Mutating a nanobody against a bacterial AMMECR1 domain-containing protein

The starting design is a 125-residue nanobody with no reliable modelled position on its target, a bacterial AMMECR1 domain-containing protein. All structures and outcomes here are computed predictions, untested by experiment.

Target sequence: MLNQEEQQKLLNICKQTVEEYIKNNNILDWQIDDQNLNAHMGAFVSIYNKKELRGCVGMIKPQKPLWQTICDIAIAAATEDNRFISIQKDELIDLTYEINVLSVPKKINNWQDIILGIHGVIIKKGFRSGVFLPGVAADTGWGLEEFLSQLCYQKADLPPDAYKNDPEVEISIFTTQIIK

Starting nanobody: DVQLVESGGGLVNPGGSLRLSCAASGRSISDYTIGWFRQAPGKEREFVVAISQNGRTVDAVSLEGRFTISRDNAKNTVYLQINSLRPEDTAVYYCASQDGDYFFIGRHPRFYDYWGQGTLVTVSS

The predicted pose of the binder on its target:
Amino acid sequence: MLNQEEQQKLLNICKQTVEEYIKNNNILDWQIDDQNLNAHMGAFVSIYNKKELRGCVGMIKPQKPLWQTICDIAIAAATEDNRFISIQKDELIDLTYEINVLSVPKKINNWQDIILGIHGVIIKKGFRSGVFLPGVAADTGWGLEEFLSQLCYQKADLPPDAYKNDPEVEISIFTTQIIK
Amino acid sequence: DVQLVESGGGLVNPGGSLRLSCAASGRSISDYTIGWFRQAPGKEREFVVAISQNGRTVDAVSLEGRFTISRDNAKNTVYLQINSLRPEDTAVYYCASQDGDYFFIGRHPRFYDYWGQGTLVTVSS
């Protein structure tokens, strides 16, 4: 869990990294001694322009410190989310940022142990994988079976019932700390 | 750790075709997005094309679809087919792996962790 000061520092790193990259094609380097910001935690960065999504990318199990992961995925959210064109200089003043810091995913044996609204979920079979953050259930109104069916079908390119009927499917859960 | 070795580079005439291979060892390529990059003398390493774990591909728009990537998980190998070769395609070609735990296909070298040593492609002028 990041404390309030660590959360603000991470958000500032995210914002300034995007701004400097877009303005000057420059990648900031940071001097970070904080133990939690150097931990190998996964994260997602979401960028909005006046409440409209402009990019969302993440890394689940990074081999890098959290602050470095945020720098990388912040730039990727701004410029490498294929659903959107790159963020333009004139948009910068209107951007807001949301960071989701992930706990280390834990493999579970029983999909019924998933708690909607608390757990993010990773579904994986071979090279097929998909993830939903905890907030997706609230945003959609789905119950647990519909949530998992949509995760399989929409995100992992698996049959909708794979979470309960395919013994080769791996299910992992995580929690998030939301920073905005 | 995955180890990557490129092969198939060489001298070709303009308009020709070439197929590069990226053979992996140590880990299965099914766990990675594999990308091809190239570096011409005096220039930065640039993105060519990548293929995700799921088989989805992204290519550099400037290359006009002349570069096609495929993967063969059984042979632990990724291929780059280069068609309609031009002198401007002369470069060292690198394959690289992006960790499958990233939830986007990276187009910048910063998102790739393991790199081959490269194979030289020369297009005569």

Residues are numbered sequentially along each chain, not by an antibody scheme. Each trial mutates the best design so far, called the reference, and is compared with it.

The first trial puts asparagine in place of Arg107, in the nanobody's CDR3 loop, and the variant is predicted to be the weaker binder. A long cation becomes a short, neutral amide, but neither design has a dependable pose, so contacts cannot explain the loss.

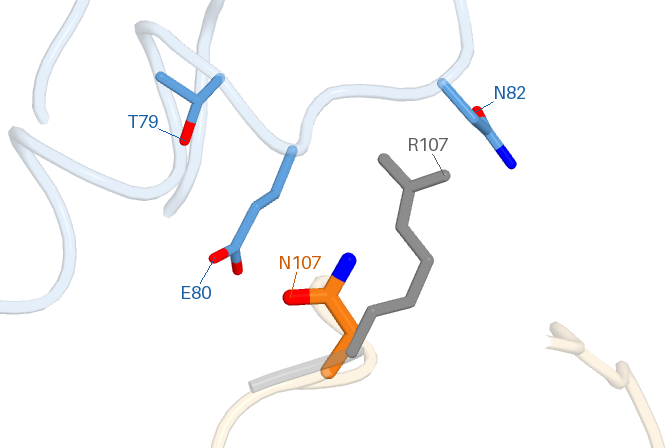
Asparagine in place of Arg107 with target Thr79, Glu80 and Asn82; close-ups show old side chains gray, new ones orange and target residues blue. Here and below, any dashes link polar atoms that lie close in one sampled model; some don't hold up in repeat predictions, and the text doesn't count them.

Isoleucine in place of Tyr102, with tryptophan in place of Ile105, reduces predicted binding. The pair moves aromatic bulk along CDR3 without settling the nanobody on the target.

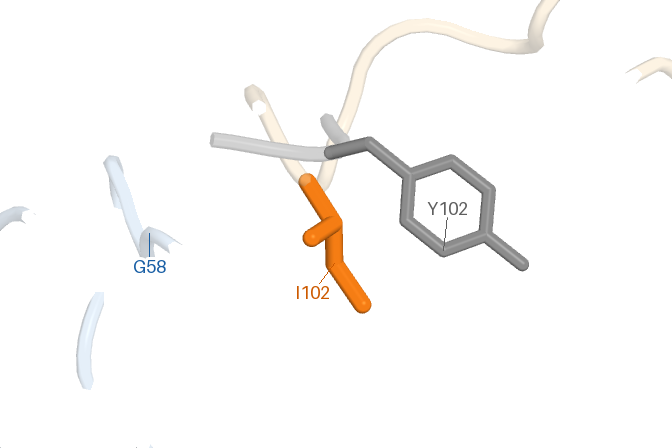
Isoleucine in place of Tyr102 with target Gly58, the old binder overlaid on the new pose.

With tyrosine in place of Arg107, binding is presumably reduced. The ring offers a broad packing face at the cost of a charge, but the pose stays uncertain.

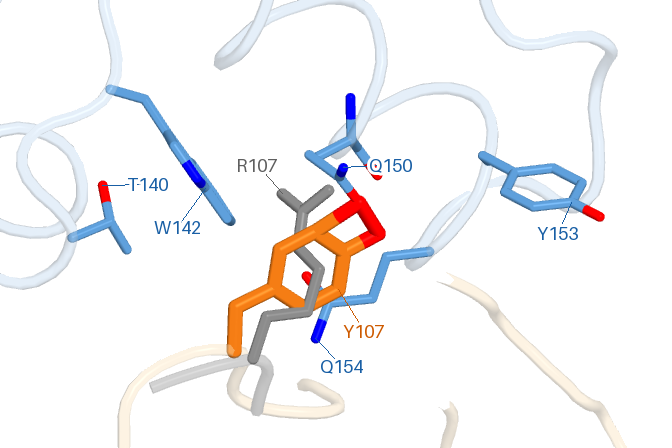
Tyrosine in place of Arg107 with target Trp142, Tyr153 and Gln154, the old binder overlaid on the new pose.

Lysine in place of Gly106 brings a decline in predicted affinity. Losing glycine restricts the CDR3 backbone, though without a settled pose the cause remains open.

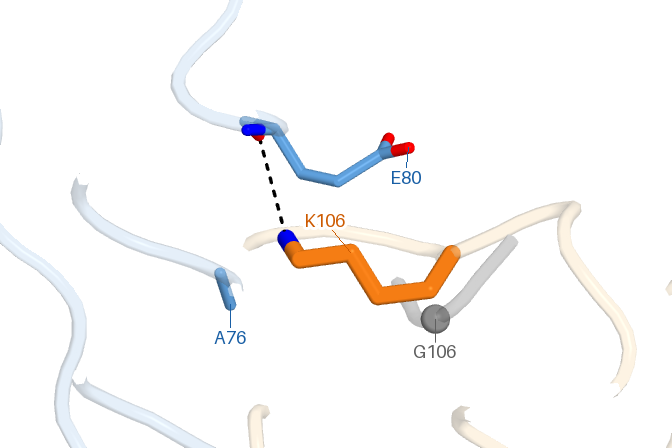
Lysine in place of Gly106, with target Ala76 and Glu80.

Tryptophan in place of Gln53 in CDR2, together with proline in place of Arg107, gives a weaker predicted binder. One adds bulk and the other stiffens the backbone, and no trustworthy interface emerges.

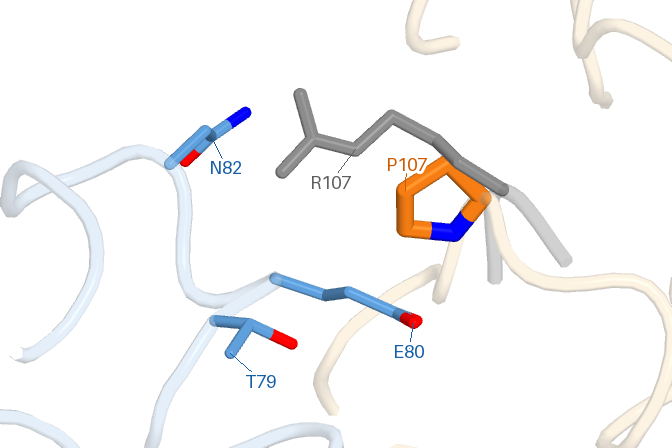
Proline in place of Arg107, with target Thr79, Glu80 and Asn82.

Threonine in place of Asp101 and asparagine in place of Tyr102 reduce modelled binding. CDR3 gives up a negative charge and a ring for two small polar groups, and its placement remains unresolved.

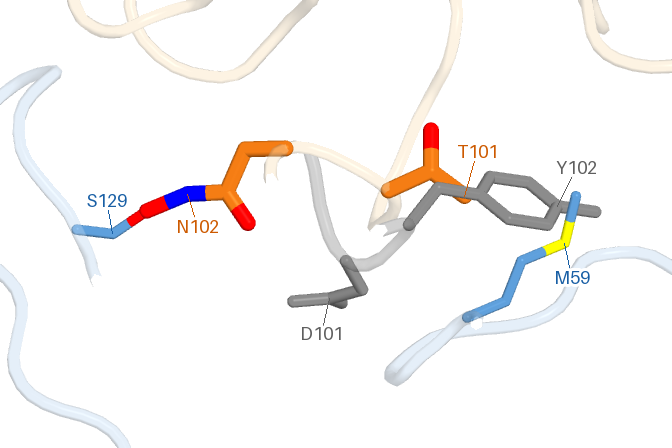
Threonine and asparagine in place of Asp101 and Tyr102 with target Met59 and Ser129, the old binder overlaid on the new pose.

With phenylalanine in place of Tyr102 and proline in place of Phe104, binding is expected to fall. A hydroxyl goes from one position and an aromatic ring from the other, with no reliable contacts to show which matters.

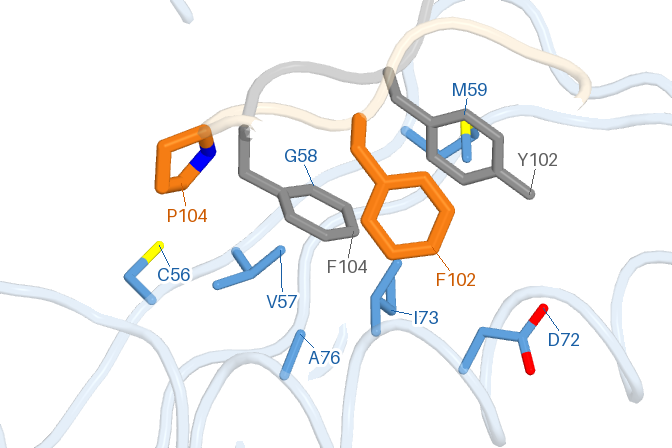
Phenylalanine and proline in place of Tyr102 and Phe104, with target Val57, Gly58 and Met59.

Tyrosine in place of Phe103 and glycine in place of Phe104 lower the computed affinity. This stretch of CDR3 becomes less hydrophobic and more flexible, and still finds no definite site.

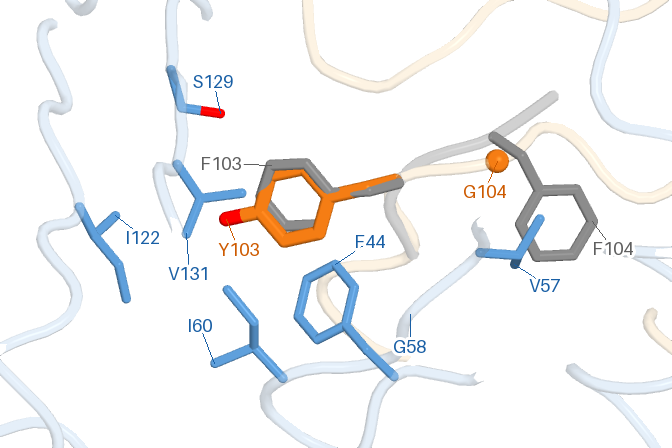
Tyrosine and glycine in place of Phe103 and Phe104, with target Phe44, Val57, Ile60 and Val131.

The variant with tyrosine in place of Arg110 and lysine in place of Phe111 is modelled as the weaker binder. A cation and a ring effectively trade places in CDR3, and the pose is again too uncertain to interpret.

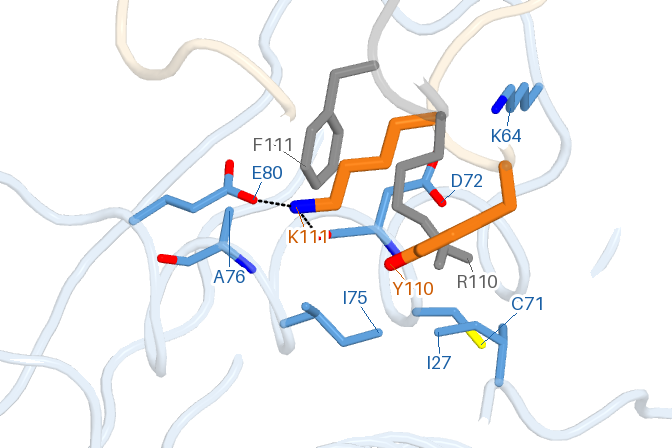
Tyrosine and lysine in place of Arg110 and Phe111, with target Asp72, Ile75 and Glu80.

Histidine in place of Gly106 is predicted to reduce binding. Like lysine, it may hinder a backbone shape open to glycine, but no firm contacts support that inference. The starting design remains the reference.

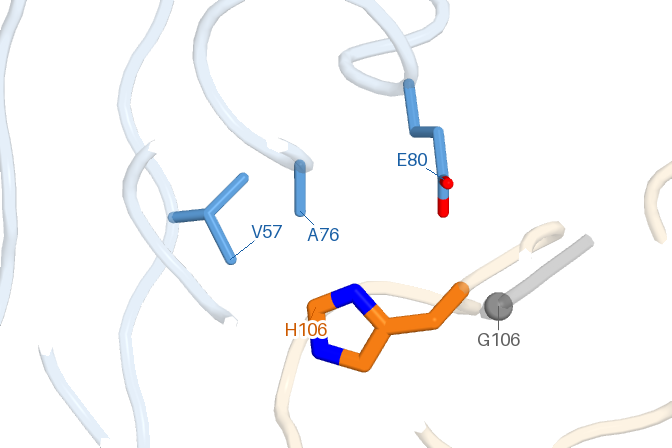
Histidine in place of Gly106, with target Val57, Ala76 and Glu80.

With glutamate in place of Tyr102, predicted binding is greatly enhanced. The nanobody now takes a well-defined position, with Glu102 forming a salt bridge to Lys61 in a target loop. The charge pair plausibly helps locate CDR3 in a way the neutral tyrosine does not. This mutation acts alone, so it earns the credit, and the variant becomes the reference.

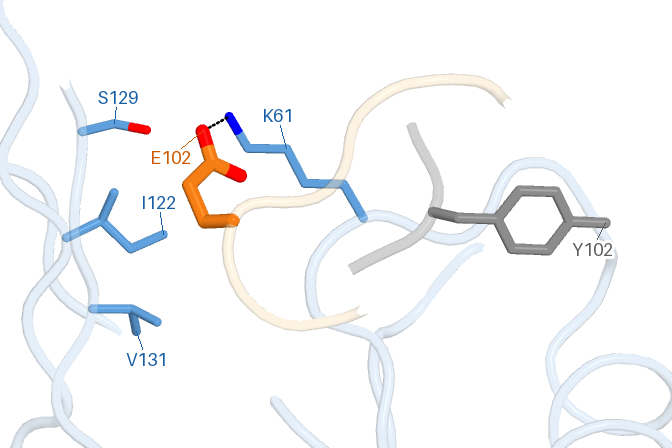
Glutamate in place of Tyr102 with target Lys61, Ser129 and Val131, the old binder overlaid on the new pose.

Glycine in place of Ser30 and tyrosine in place of Asp31, both in CDR1, improve predicted affinity. Neither old residue touches the target consistently. Now Tyr31 rests against Phe127 in a target loop and Gly30 grazes it, while the nanobody's Arg110 loses its packing with target Ile75. An aromatic ring should suit phenylalanine better than a carboxylate does, although the glycine's share cannot be separated. Both mutations are carried forward.

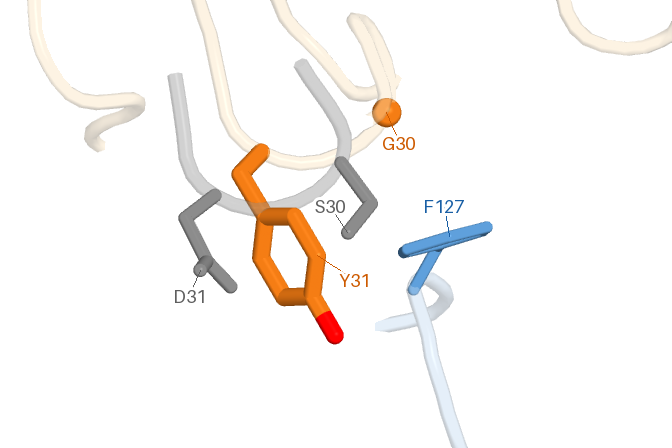
Glycine and tyrosine in place of Ser30 and Asp31, with target Phe127.

Leucine in place of Phe103 and valine in place of Phe104 make a far weaker predicted binder. In the reference, Phe103 lies against target Phe44, Ile60, Val131 and Leu133, and Phe104 covers target Val57 and Met59. This hydrophobic surface is built largely from strands. Shrinking both side chains together probably leaves too much of it unfilled, and the defined pose disappears. The reference stands.

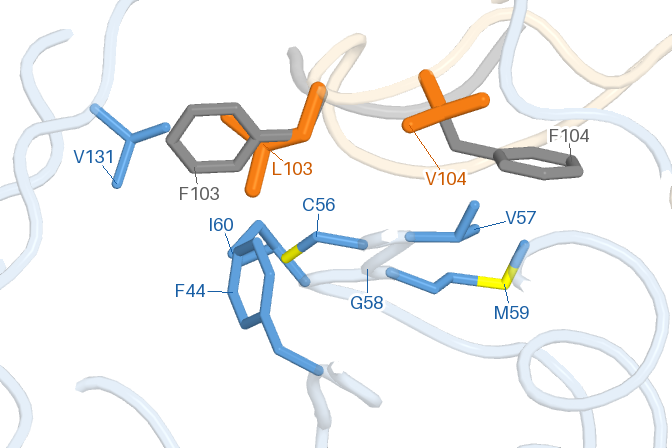
Leucine and valine in place of Phe103 and Phe104, with target Phe44, Val57, Met59, Ile60 and Val131.

Asparagine in place of both Arg107 and Phe111 sharply reduces predicted binding. Position 107 exchanges packing on target Asn82 for packing and a hydrogen bond with target Glu80. Where Phe111 lay against the target's helical Asp72, Asn111 only brushes it.

The effects spread to the nanobody's other residues. Arg110 loses its salt bridge to target Glu80 and its hydrogen bond to the Asp72 backbone, and Phe103 leaves target Leu133. New packing of Phe104 on target Ile73 and of Arg110 on target Ile27 apparently does not compensate. The mutations may have loosened the grip on the helix, and neither is kept.

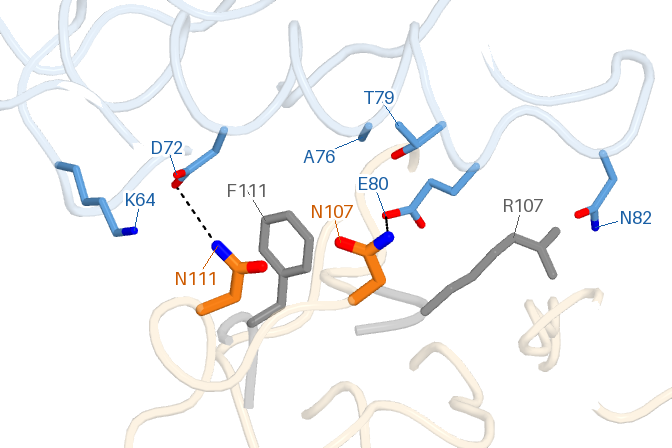
Asparagine in place of Arg107 and Phe111, with target Asp72, Glu80 and Asn82.

With aspartate in place of Phe103 and tryptophan in place of Phe111, binding is expected to be greatly reduced. The pose becomes undefined, leaving no dependable counterpart to Phe103 on the hydrophobic patch or Phe111 on target Asp72. Burying a carboxylate among nonpolar side chains is costly and is a likely cause, though the larger ring at 111 may contribute. The reference is unchanged.

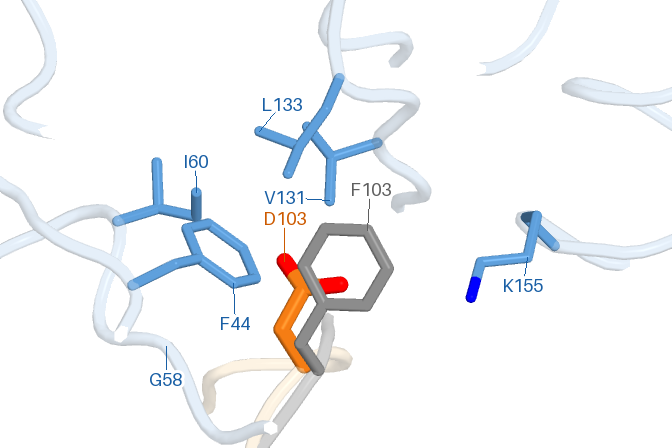
Aspartate in place of Phe103, with target Phe44, Ile60, Val131 and Leu133.

Tryptophan in place of Glu102 and leucine in place of Phe103 leave predicted affinity about level with the reference. The pose shifts, however. Glu102 had its salt bridge to target Lys61, a hydrogen bond to Ser129 and packing on Ser129 and Val131, whereas Trp102 lies against target Met59, Asp72 and Ile73. Leu103 keeps target Phe44, Ile60 and Val131, loses Leu133, and adds packing and a backbone-to-backbone hydrogen bond with Gly58.

In CDR2, Asn54 gains hydrogen bonds to the target backbone at Ser129 and Lys155, and Arg56 gains one at Gln154. Meanwhile the nanobody's Asp99 loses its packing on target Gln63, and Asp101 lets go of target Ile60. Gains and losses seem to cancel, suggesting that neither Glu102 nor Phe103 is indispensable if the interface can rearrange. The reference is retained.

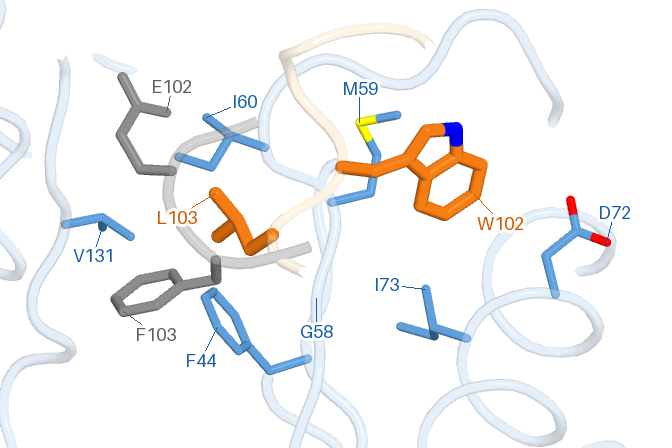
Tryptophan and leucine in place of Glu102 and Phe103, with target Phe44, Gly58, Met59, Asp72 and Ile73.

The variant with tryptophan in place of Tyr31 and isoleucine in place of Arg107 is predicted to be the stronger binder. Trp31 keeps the contact with target Phe127 and offers it a larger ring. Ile107 packs against target Glu80, whereas the arginine lay on Asn82. The nanobody's His108 also comes to rest on Glu80, and its Asp59 gains a backbone hydrogen bond to Asn82. The gain could reflect broader aromatic packing, a closer fit along the helix, or both. This variant becomes the reference.

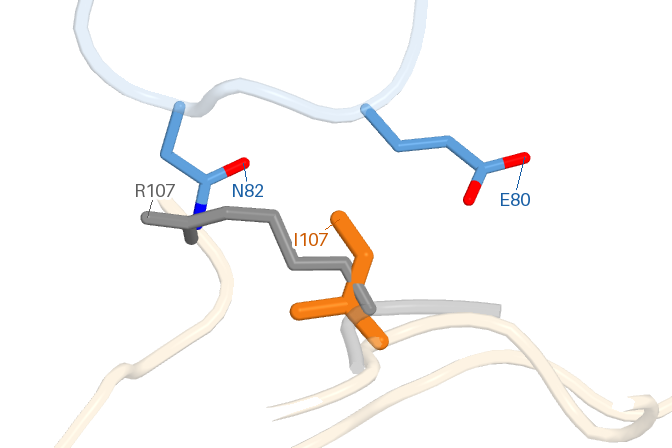
Isoleucine in place of Arg107, with target Glu80 and Asn82.

That design is the best overall. It carries Gly30, Trp31, Glu102 and Ile107, has a confidently modelled interface, and is predicted to bind far better than the start.

Final nanobody: DVQLVESGGGLVNPGGSLRLSCAASGRSIGWYTIGWFRQAPGKEREFVVAISQNGRTVDAVSLEGRFTISRDNAKNTVYLQINSLRPEDTAVYYCASQDGDEFFIGIHPRFYDYWGQGTLVTVSS

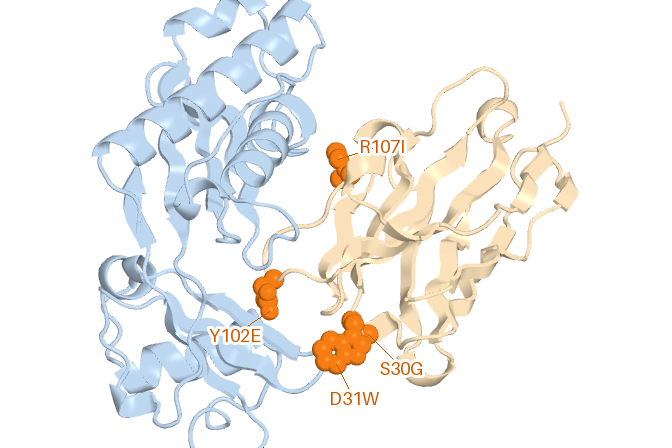
The final complex, with the target pale blue, the binder pale orange and side chains that differ from the start as orange spheres.

Against this target, the predictions favor a hydrophobic center with polar contacts around it. Large nonpolar side chains at binder positions 103 and 104, here both phenylalanine, cover target Phe44, Val57, Met59, Ile60, Val131 and Leu133. Glutamate at 102 gives the clearest single gain, although in the final model it contacts target Ser129 and Val131 without the Lys61 salt bridge. Nearby, the binder's Asp101 hydrogen-bonds to the target backbone at Ile60 and Lys61, and its Asp99 to target Gln63.

On the helical side, the favored binder has a cation, Arg110, paired with target Glu80, with Ile107 and His108 packing alongside and a ring, Phe111, against target Met59 and Asp72. An aromatic residue at binder position 31 meets target Phe127, while Gln53 and Asn54 of CDR2 hydrogen-bond to the target backbone at Phe127 and Ser129.

The models argue against shrinking binder positions 103 and 104 together, and against a charge at 103 or a small polar residue at 111, though each was tried only in combination. Replacing Gly106 also looks unfavorable, on the weaker evidence of designs without a settled pose.